The target is the restriction system protein Mrr-like N-terminal domain-containing protein from Paenibacillus thiaminolyticus.

Target sequence: MGSMLKLPSNEVTAGMLVMMLYFLKNGLPSKDAYQKLADRLGLSAAQRNARMHRDQRLHWENRVQQAVRLLRDLGYLQPYVPGKNRGYWELSDEARALFDRIASVTA

Starting nanobody (VHH) binder, numbered sequentially along the chain: QLQLVESGGGLVQAGGSMRLSCAASGSIDGYIGGWHRQAPGKQRELVAAIIDNATLYDDSVKGRFTISRDNTKNTVYLQMNSLKVEDTAVYYCARTSVLNLLSTYWGQGTQVTVSS

In silico complex, binder last:
């Protein structure tokens, strides 16, 4: 059954993206992120290639887009700015500052 | 309110191994699990993180340290191999909510001392 292929949740996918962007120190081209997230989350070939029921888009790509939307709604990614950051995902200044407080400040 | 209890620290010879444990009072689902360290005179740094079964490491520990978790025990581990004097630090476990990065819970820290 096609529905037996479980993908990481929006929250798990979003969490891995935040972790990757924090450790990378820089942003990540959005087209590279699908594969890098899939690699880090240990997706099988079947999980990477499953297609949506009515839409020929990959389920995985849709899940990553949902996670990106969640992070943007929370203010954790730089907003999309036409002509400036097309195809590039980067932590917002606020999210990096929050993570830096977690990582570098004494409790 | 999530409480974290660290264990496993101590003194070890360079080249040796040590395993740290961080047991949580409740479910760790939906949290980024992390191990941080603070060496004398330095800022606290994140060295390893885990969410679900996926992991990331700082370059200074990659290949030597392994973060893992046991959901049945709500516990996150840090296996440290090939220890160096430079790894000497207080190690803190952390749980960070993906939905609210300000919601980070900390353990009290455990000393790891690597002697030459």

All structures and binding changes described here are computed predictions, not measurements.

Identify the impact of L102A, in the binder's CDR3, on predicted binding strength.

Prediction: Binding strength increases greatly. Binder L102 rests against target L98, whereas alanine only grazes target L98 and I102. Nearby, binder T96 gains contact with target F99, and binder L101 with target A95. The smaller side chain may let the loop settle closer to this hydrophobic stretch of helix. The mutant becomes the parent sequence, on which further mutations are made.

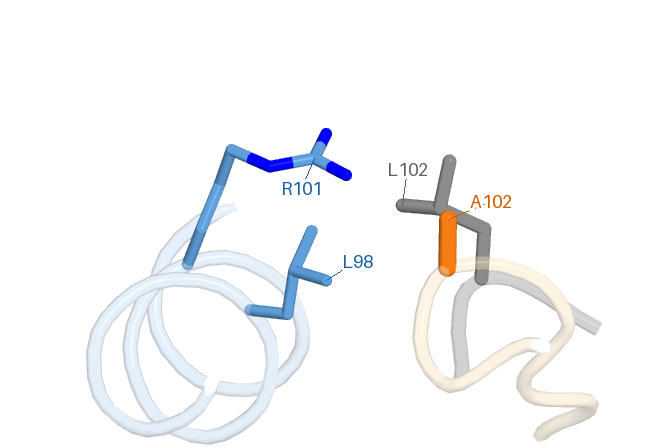
Binder mutation L102A is shown beside target L98 and R101, with the old side chain gray, the new one orange and the target residues blue. Here and below, any dashes link polar atoms that lie close in one sampled model; a bond that most other predictions lack is treated as absent in the text.

Does L56W, in CDR2, improve complementarity at the interface with the target?

Prediction: No, modelled binding worsens. Binder L56 lies against target M16, M19, M20, F23 and R40, but tryptophan keeps only F23. Binder I32 also loses target G15, L46 loses target Y22, and A49 loses target M19, although T96 gains target I102. The indole ring is probably too bulky here and displaces its neighbors. The parent sequence is kept.

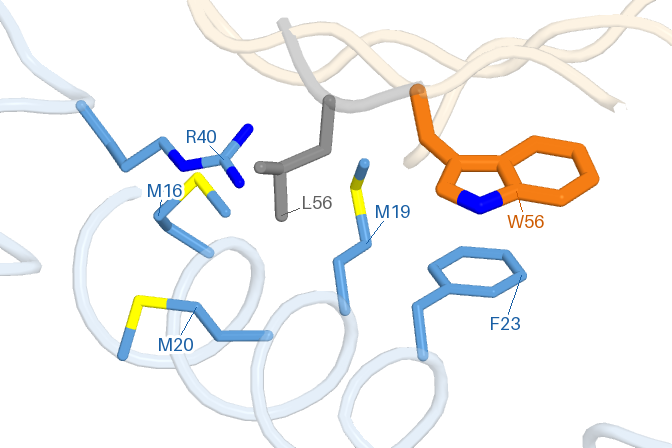
Binder mutation L56W is shown with target M16, M19, M20, F23 and R40.

Describe the change in predicted affinity resulting from A49D/I51V/D58H in CDR2.

Prediction: Affinity falls sharply. In the parent sequence, A49 contacts target M19, I51 covers target V12, G15, M16 and M19, and D58 brushes target F23. The mutant cannot be placed reliably on the target, so its contacts are unknown. A charge beside target M19 could be costly, as could a shorter side chain at position 51, but no single mutation can be blamed. None is kept.

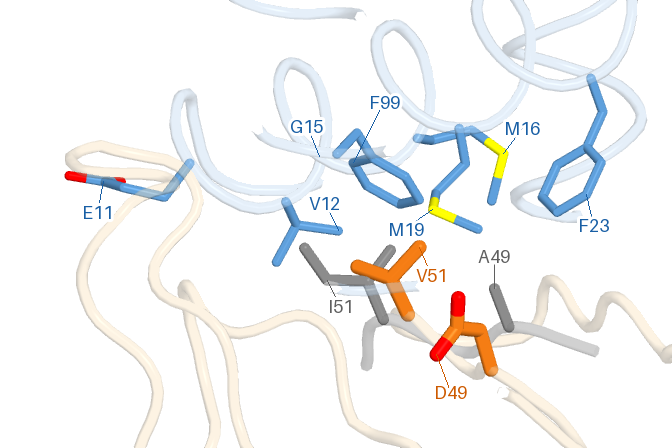
Binder mutations I51V and A49D are shown with target E11, V12, G15, M16, M19, F23 and F99.

Identify the impact of I51N, in CDR2, on predicted binding strength.

Prediction: Binding strength decreases greatly. Asparagine keeps contact with target M19 and hydrogen-bonds to the backbone of target V12, but gives up isoleucine's packing against V12, G15 and M16. Binder D52 also loses target V12. The hydrogen bond apparently cannot replace nonpolar coverage of this helix face, and I51 stays.

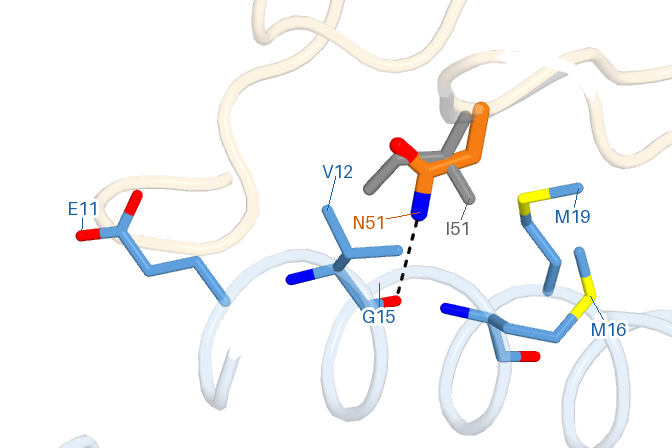
Binder mutation I51N is shown with target E11, V12, G15, M16 and M19.

Does V98I, in CDR3, improve the fit with the target?

Prediction: No, computed binding worsens. Binder V98 sits against target A14 and G15, while isoleucine retains only G15, and binder L99 loses target E11. Alanine and glycine allow a close approach to the helix, which the longer side chain may disturb. The parent sequence keeps V98.

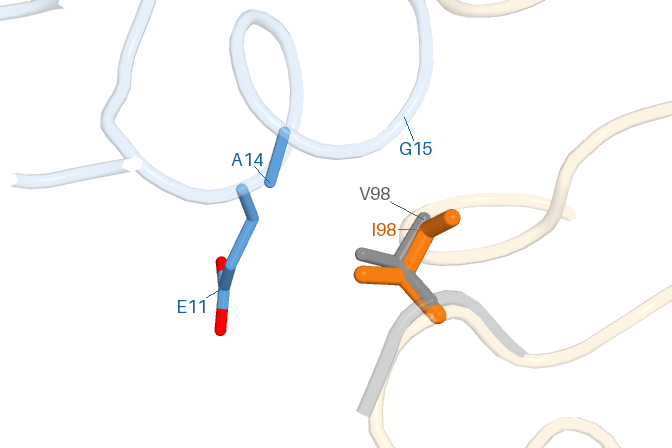
Binder mutation V98I is shown with target E11, A14 and G15.

Describe the change in predicted affinity resulting from I51L/T55W/D58V in CDR2.

Prediction: Affinity falls steeply. Binder L51 reaches the same target residues as isoleucine, and V58 skims target F23 as aspartate does. Position 55 trades light contact with target M16, M19 and R40 for a backbone hydrogen bond to R40. However, binder A49, A54 and L56 lose target M19, L41 and M16, respectively. The mutations may together shift CDR2, but their separate effects are unknown, and all are dropped.

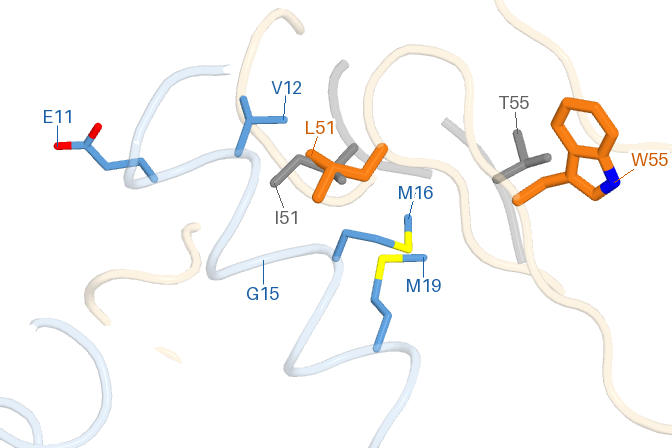
Binder mutations I51L and T55W are shown with target E11, V12, G15, M16 and M19.

Identify the impact of L56A, in CDR2, on predicted binding strength.

Prediction: Binding strength increases. Alanine keeps leucine's contacts with target M19 and F23 and gives up M16, M20 and R40, so added contact does not explain the gain. With alanine ahead of leucine and tryptophan behind it, the likely reading is that this position has little room against the helix. L56A joins L102A in the parent sequence.

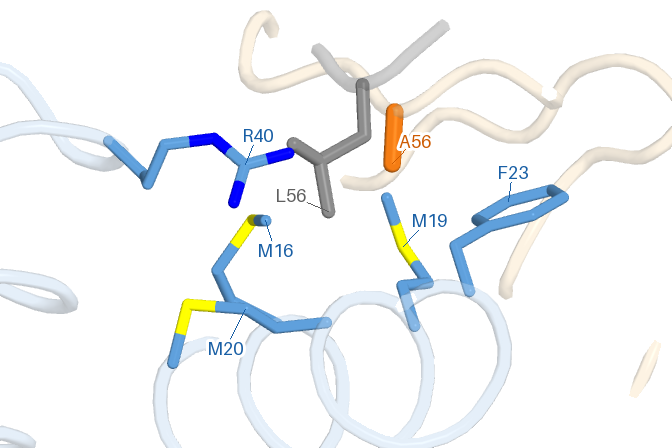
Binder mutation L56A is shown with target M16, M19, M20, F23 and R40.

Does D52S, in CDR2, improve complementarity at the interface?

Prediction: No, modelled binding is essentially unchanged. Binder D52 leans on target V12, which serine only just reaches. Neither that contact nor the negative charge seems to matter much. The parent sequence keeps D52.

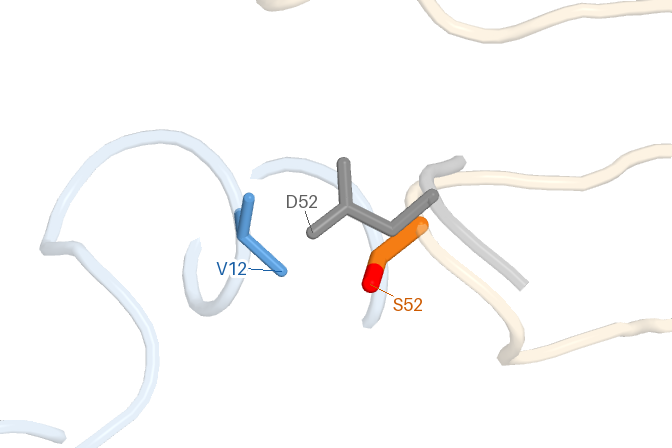
Binder mutation D52S is shown with target V12.

Describe the change in predicted affinity resulting from G33M/A54G/Y57S, spanning CDR1 and CDR2.

Prediction: Affinity rises. Binder position 33 makes no lasting contact with the target as either glycine or methionine. Before and after, position 54 only brushes target M16, M19, R40 and L41, and position 57 brushes target F23. Over in CDR3, V98 gains target E11. The local contacts do not explain the improvement, which may involve loop shape, and no mutation can be credited alone. All three enter the parent sequence.

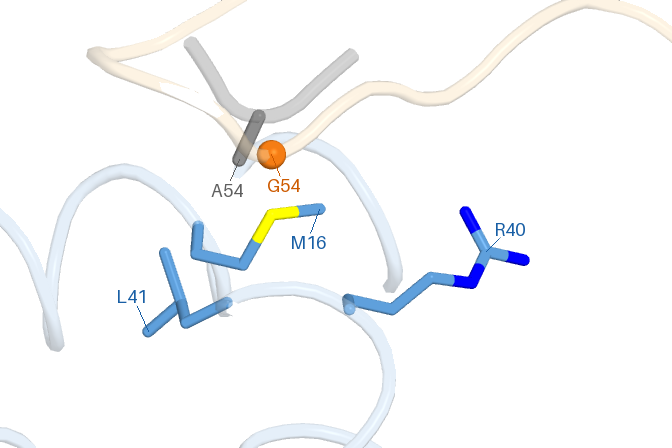
Binder mutation A54G is shown with target M16, R40 and L41.

Identify the impact of S57F, in CDR2, on predicted binding strength.

Prediction: Binding strength is about the same. Phenylalanine, like serine, makes only glancing contact with target F23, so the aromatic ring appears to add no useful packing. The parent sequence keeps S57.

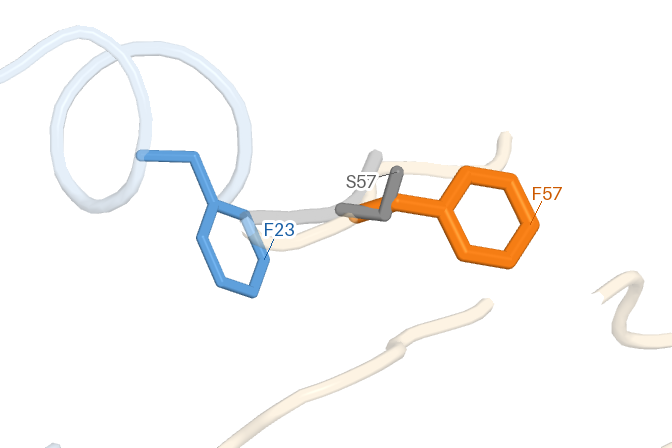
Binder mutation S57F is shown with target F23.

Does I51E, in CDR2, improve complementarity with the target?

Prediction: No, binding is expected to worsen. Glutamate still lies against target V12 and G15 and hydrogen-bonds to the backbone of M16, but loses isoleucine's packing with M16 and M19. Binder W106 gains target R101. As with asparagine, a polar group seems poorly suited to this methionine-rich surface. The parent sequence keeps I51.

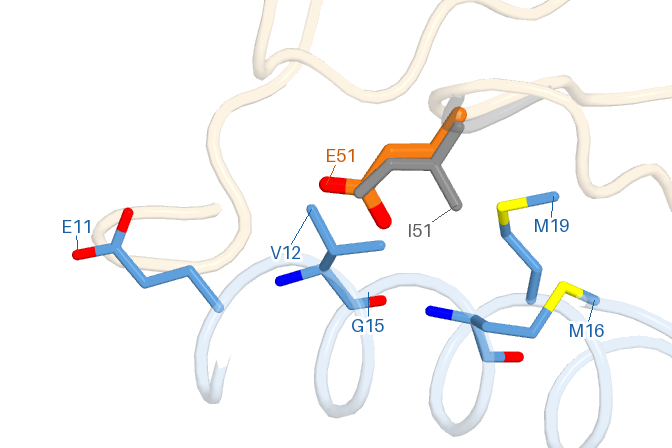
Binder mutation I51E is shown with target E11, V12, G15, M16 and M19.

Describe the change in predicted affinity resulting from G54I/S103T/Y105R, spanning CDR2 and CDR3.

Prediction: Affinity falls. Binder I54 presses against target M16, R40 and L41, which glycine hardly reaches. Binder positions 103 and 105 form no stable target contact before or after. A branched residue replacing flexible glycine might strain CDR2, but the contacts do not explain the loss, and the other mutations may contribute. None is carried forward.

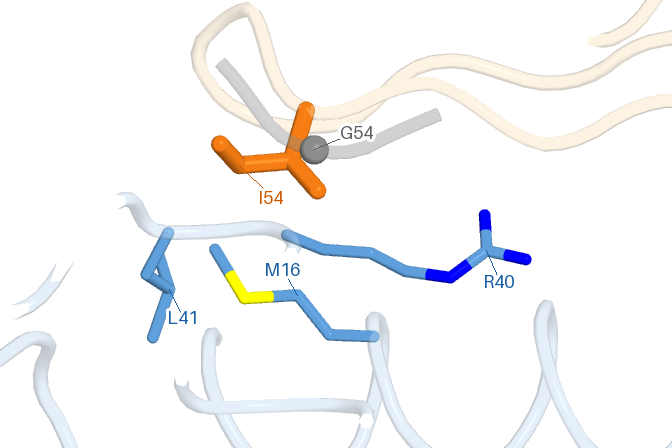
Binder mutation G54I is shown with target M16, R40 and L41.

Identify the impact of N53T, in CDR2, on predicted binding strength.

Prediction: Binding strength is largely unaffected. Both residues hydrogen-bond to the backbone of target L41, although threonine loses asparagine's packing against that residue. A small polar residue that preserves the bond may be enough. The parent sequence keeps N53.

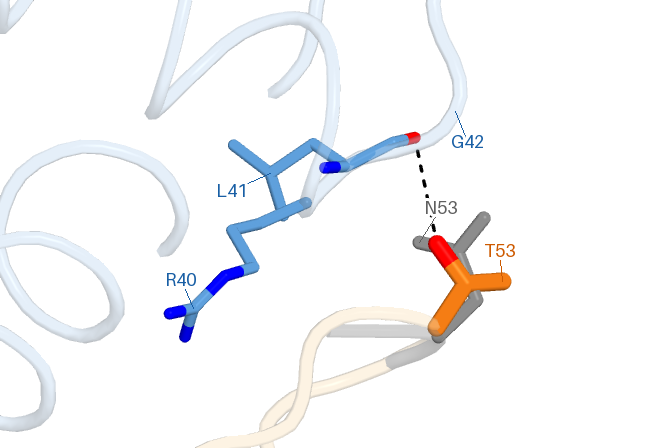
Binder mutation N53T is shown with target R40, L41 and G42.

Does D58F, in CDR2, improve the fit at the interface?

Prediction: No, computed binding worsens. In the current parent sequence, D58 rests on target F23. Phenylalanine spreads across target M16, M19, M20, F23 and R40, while binder V98 loses target E11. The ring occupies the patch that binder L56 covers in the starting design, suggesting again that bulk here compromises the overall fit. D58 stays.

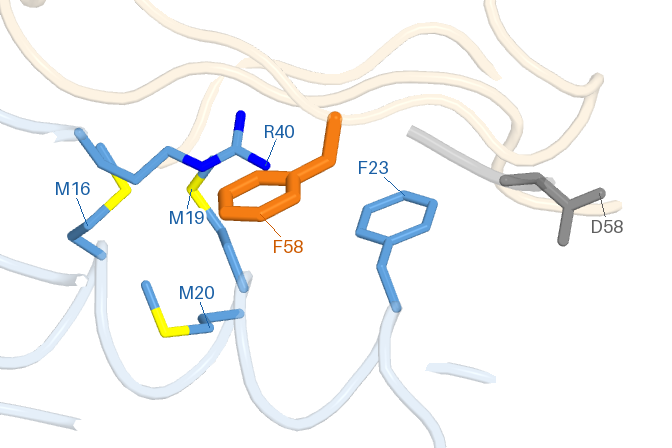
Binder mutation D58F is shown with target M16, M19, M20, F23 and R40, with the old binder superimposed on the new pose.

Describe the change in predicted affinity resulting from T55Q in CDR2.

Prediction: Affinity holds steady. With either residue, binder position 55 makes a backbone hydrogen bond to target R40. A main-chain bond need not depend on the side chain, which probably explains the tolerance. The parent sequence keeps T55.

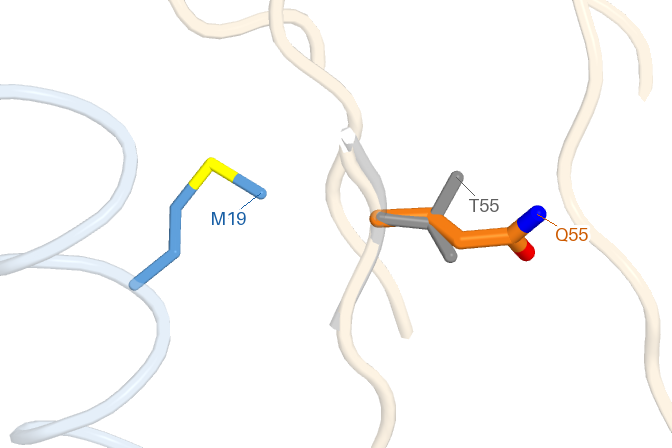
Binder mutation T55Q is shown with target M19.

Identify the impact of Y105D, in CDR3, on predicted binding strength.

Prediction: Binding strength stays about level. Neither tyrosine nor aspartate engages the target consistently. Elsewhere, binder I32 gains target V18, binder Q43 gains target I102, and binder A102 forms a backbone hydrogen bond to target R101. These additions bring no clear benefit, and the mutation is not kept.

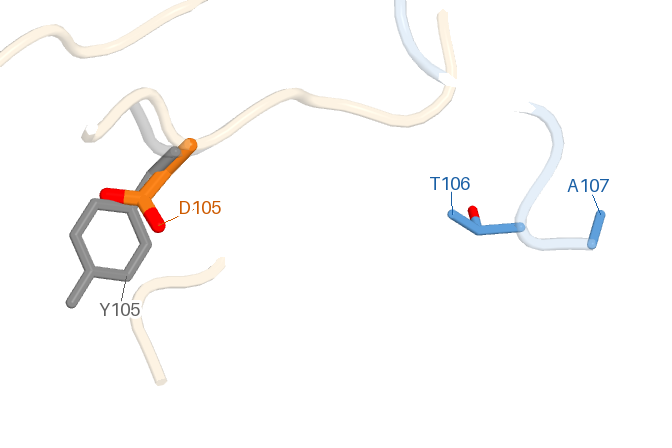
Binder mutation Y105D is shown with target T106 and A107.

Does Y105F, in CDR3, improve complementarity at the interface with the target?

Prediction: No, modelled binding is about the same. Binder position 105 lacks a persistent target contact with or without tyrosine's hydroxyl group, so that group seems dispensable. The parent sequence keeps Y105.

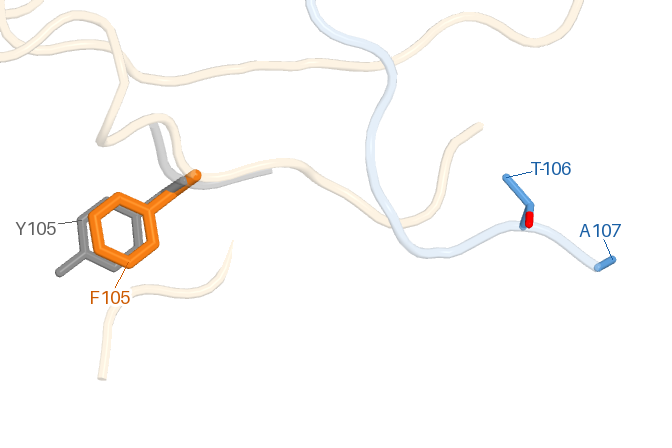
Binder mutation Y105F is shown with target T106 and A107.

The best design overall carries G33M/A54G/L56A/Y57S/L102A. Its predicted binding is far better than that of the starting design, and its interface is modelled with confidence.

Final sequence: QLQLVESGGGLVQAGGSMRLSCAASGSIDGYIMGWHRQAPGKQRELVAAIIDNGTASDDSVKGRFTISRDNTKNTVYLQMNSLKVEDTAVYYCARTSVLNLASTYWGQGTQVTVSS

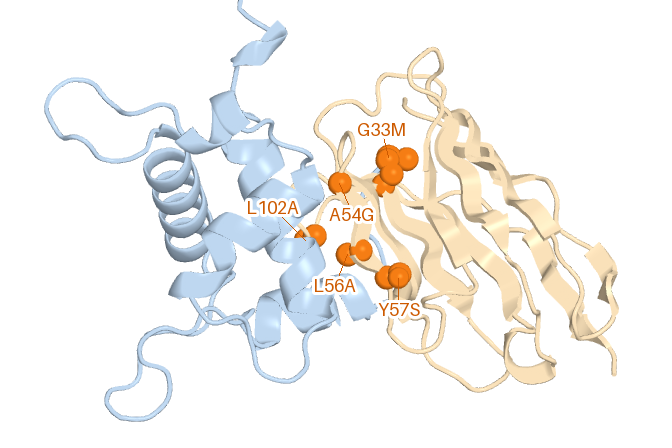
The final complex is shown with the target pale blue, the binder pale orange and the side chains that differ from the start as orange spheres.

Against this target, the predictions favor closely fitted nonpolar side chains on the helical surfaces. Binder I51 covers target V12, G15, M16 and M19, supported by binder I32 and A49, while framework L46 meets target Y22, F23 and F99. In CDR3, a compact valine suits position 98 against target E11, A14 and G15, and L99 reaches target E11 and L70. Binder L101 nestles among target Y76, A95, L98 and F99, with a backbone hydrogen bond to Y76. Binder positions 53 and 55 add hydrogen bonds to target L41 and R40, respectively, and accept the polar replacements tried.

The predictions also favor alanine over leucine at binder positions 56 and 102, and G33M/A54G/Y57S as a set, while positions 52, 57 and 105 tolerate the single mutations tried. They argue against polar or charged residues at binder position 51, a larger side chain at 98, and bulky aromatics at 56 or 58, even where the larger residue touches more of the target.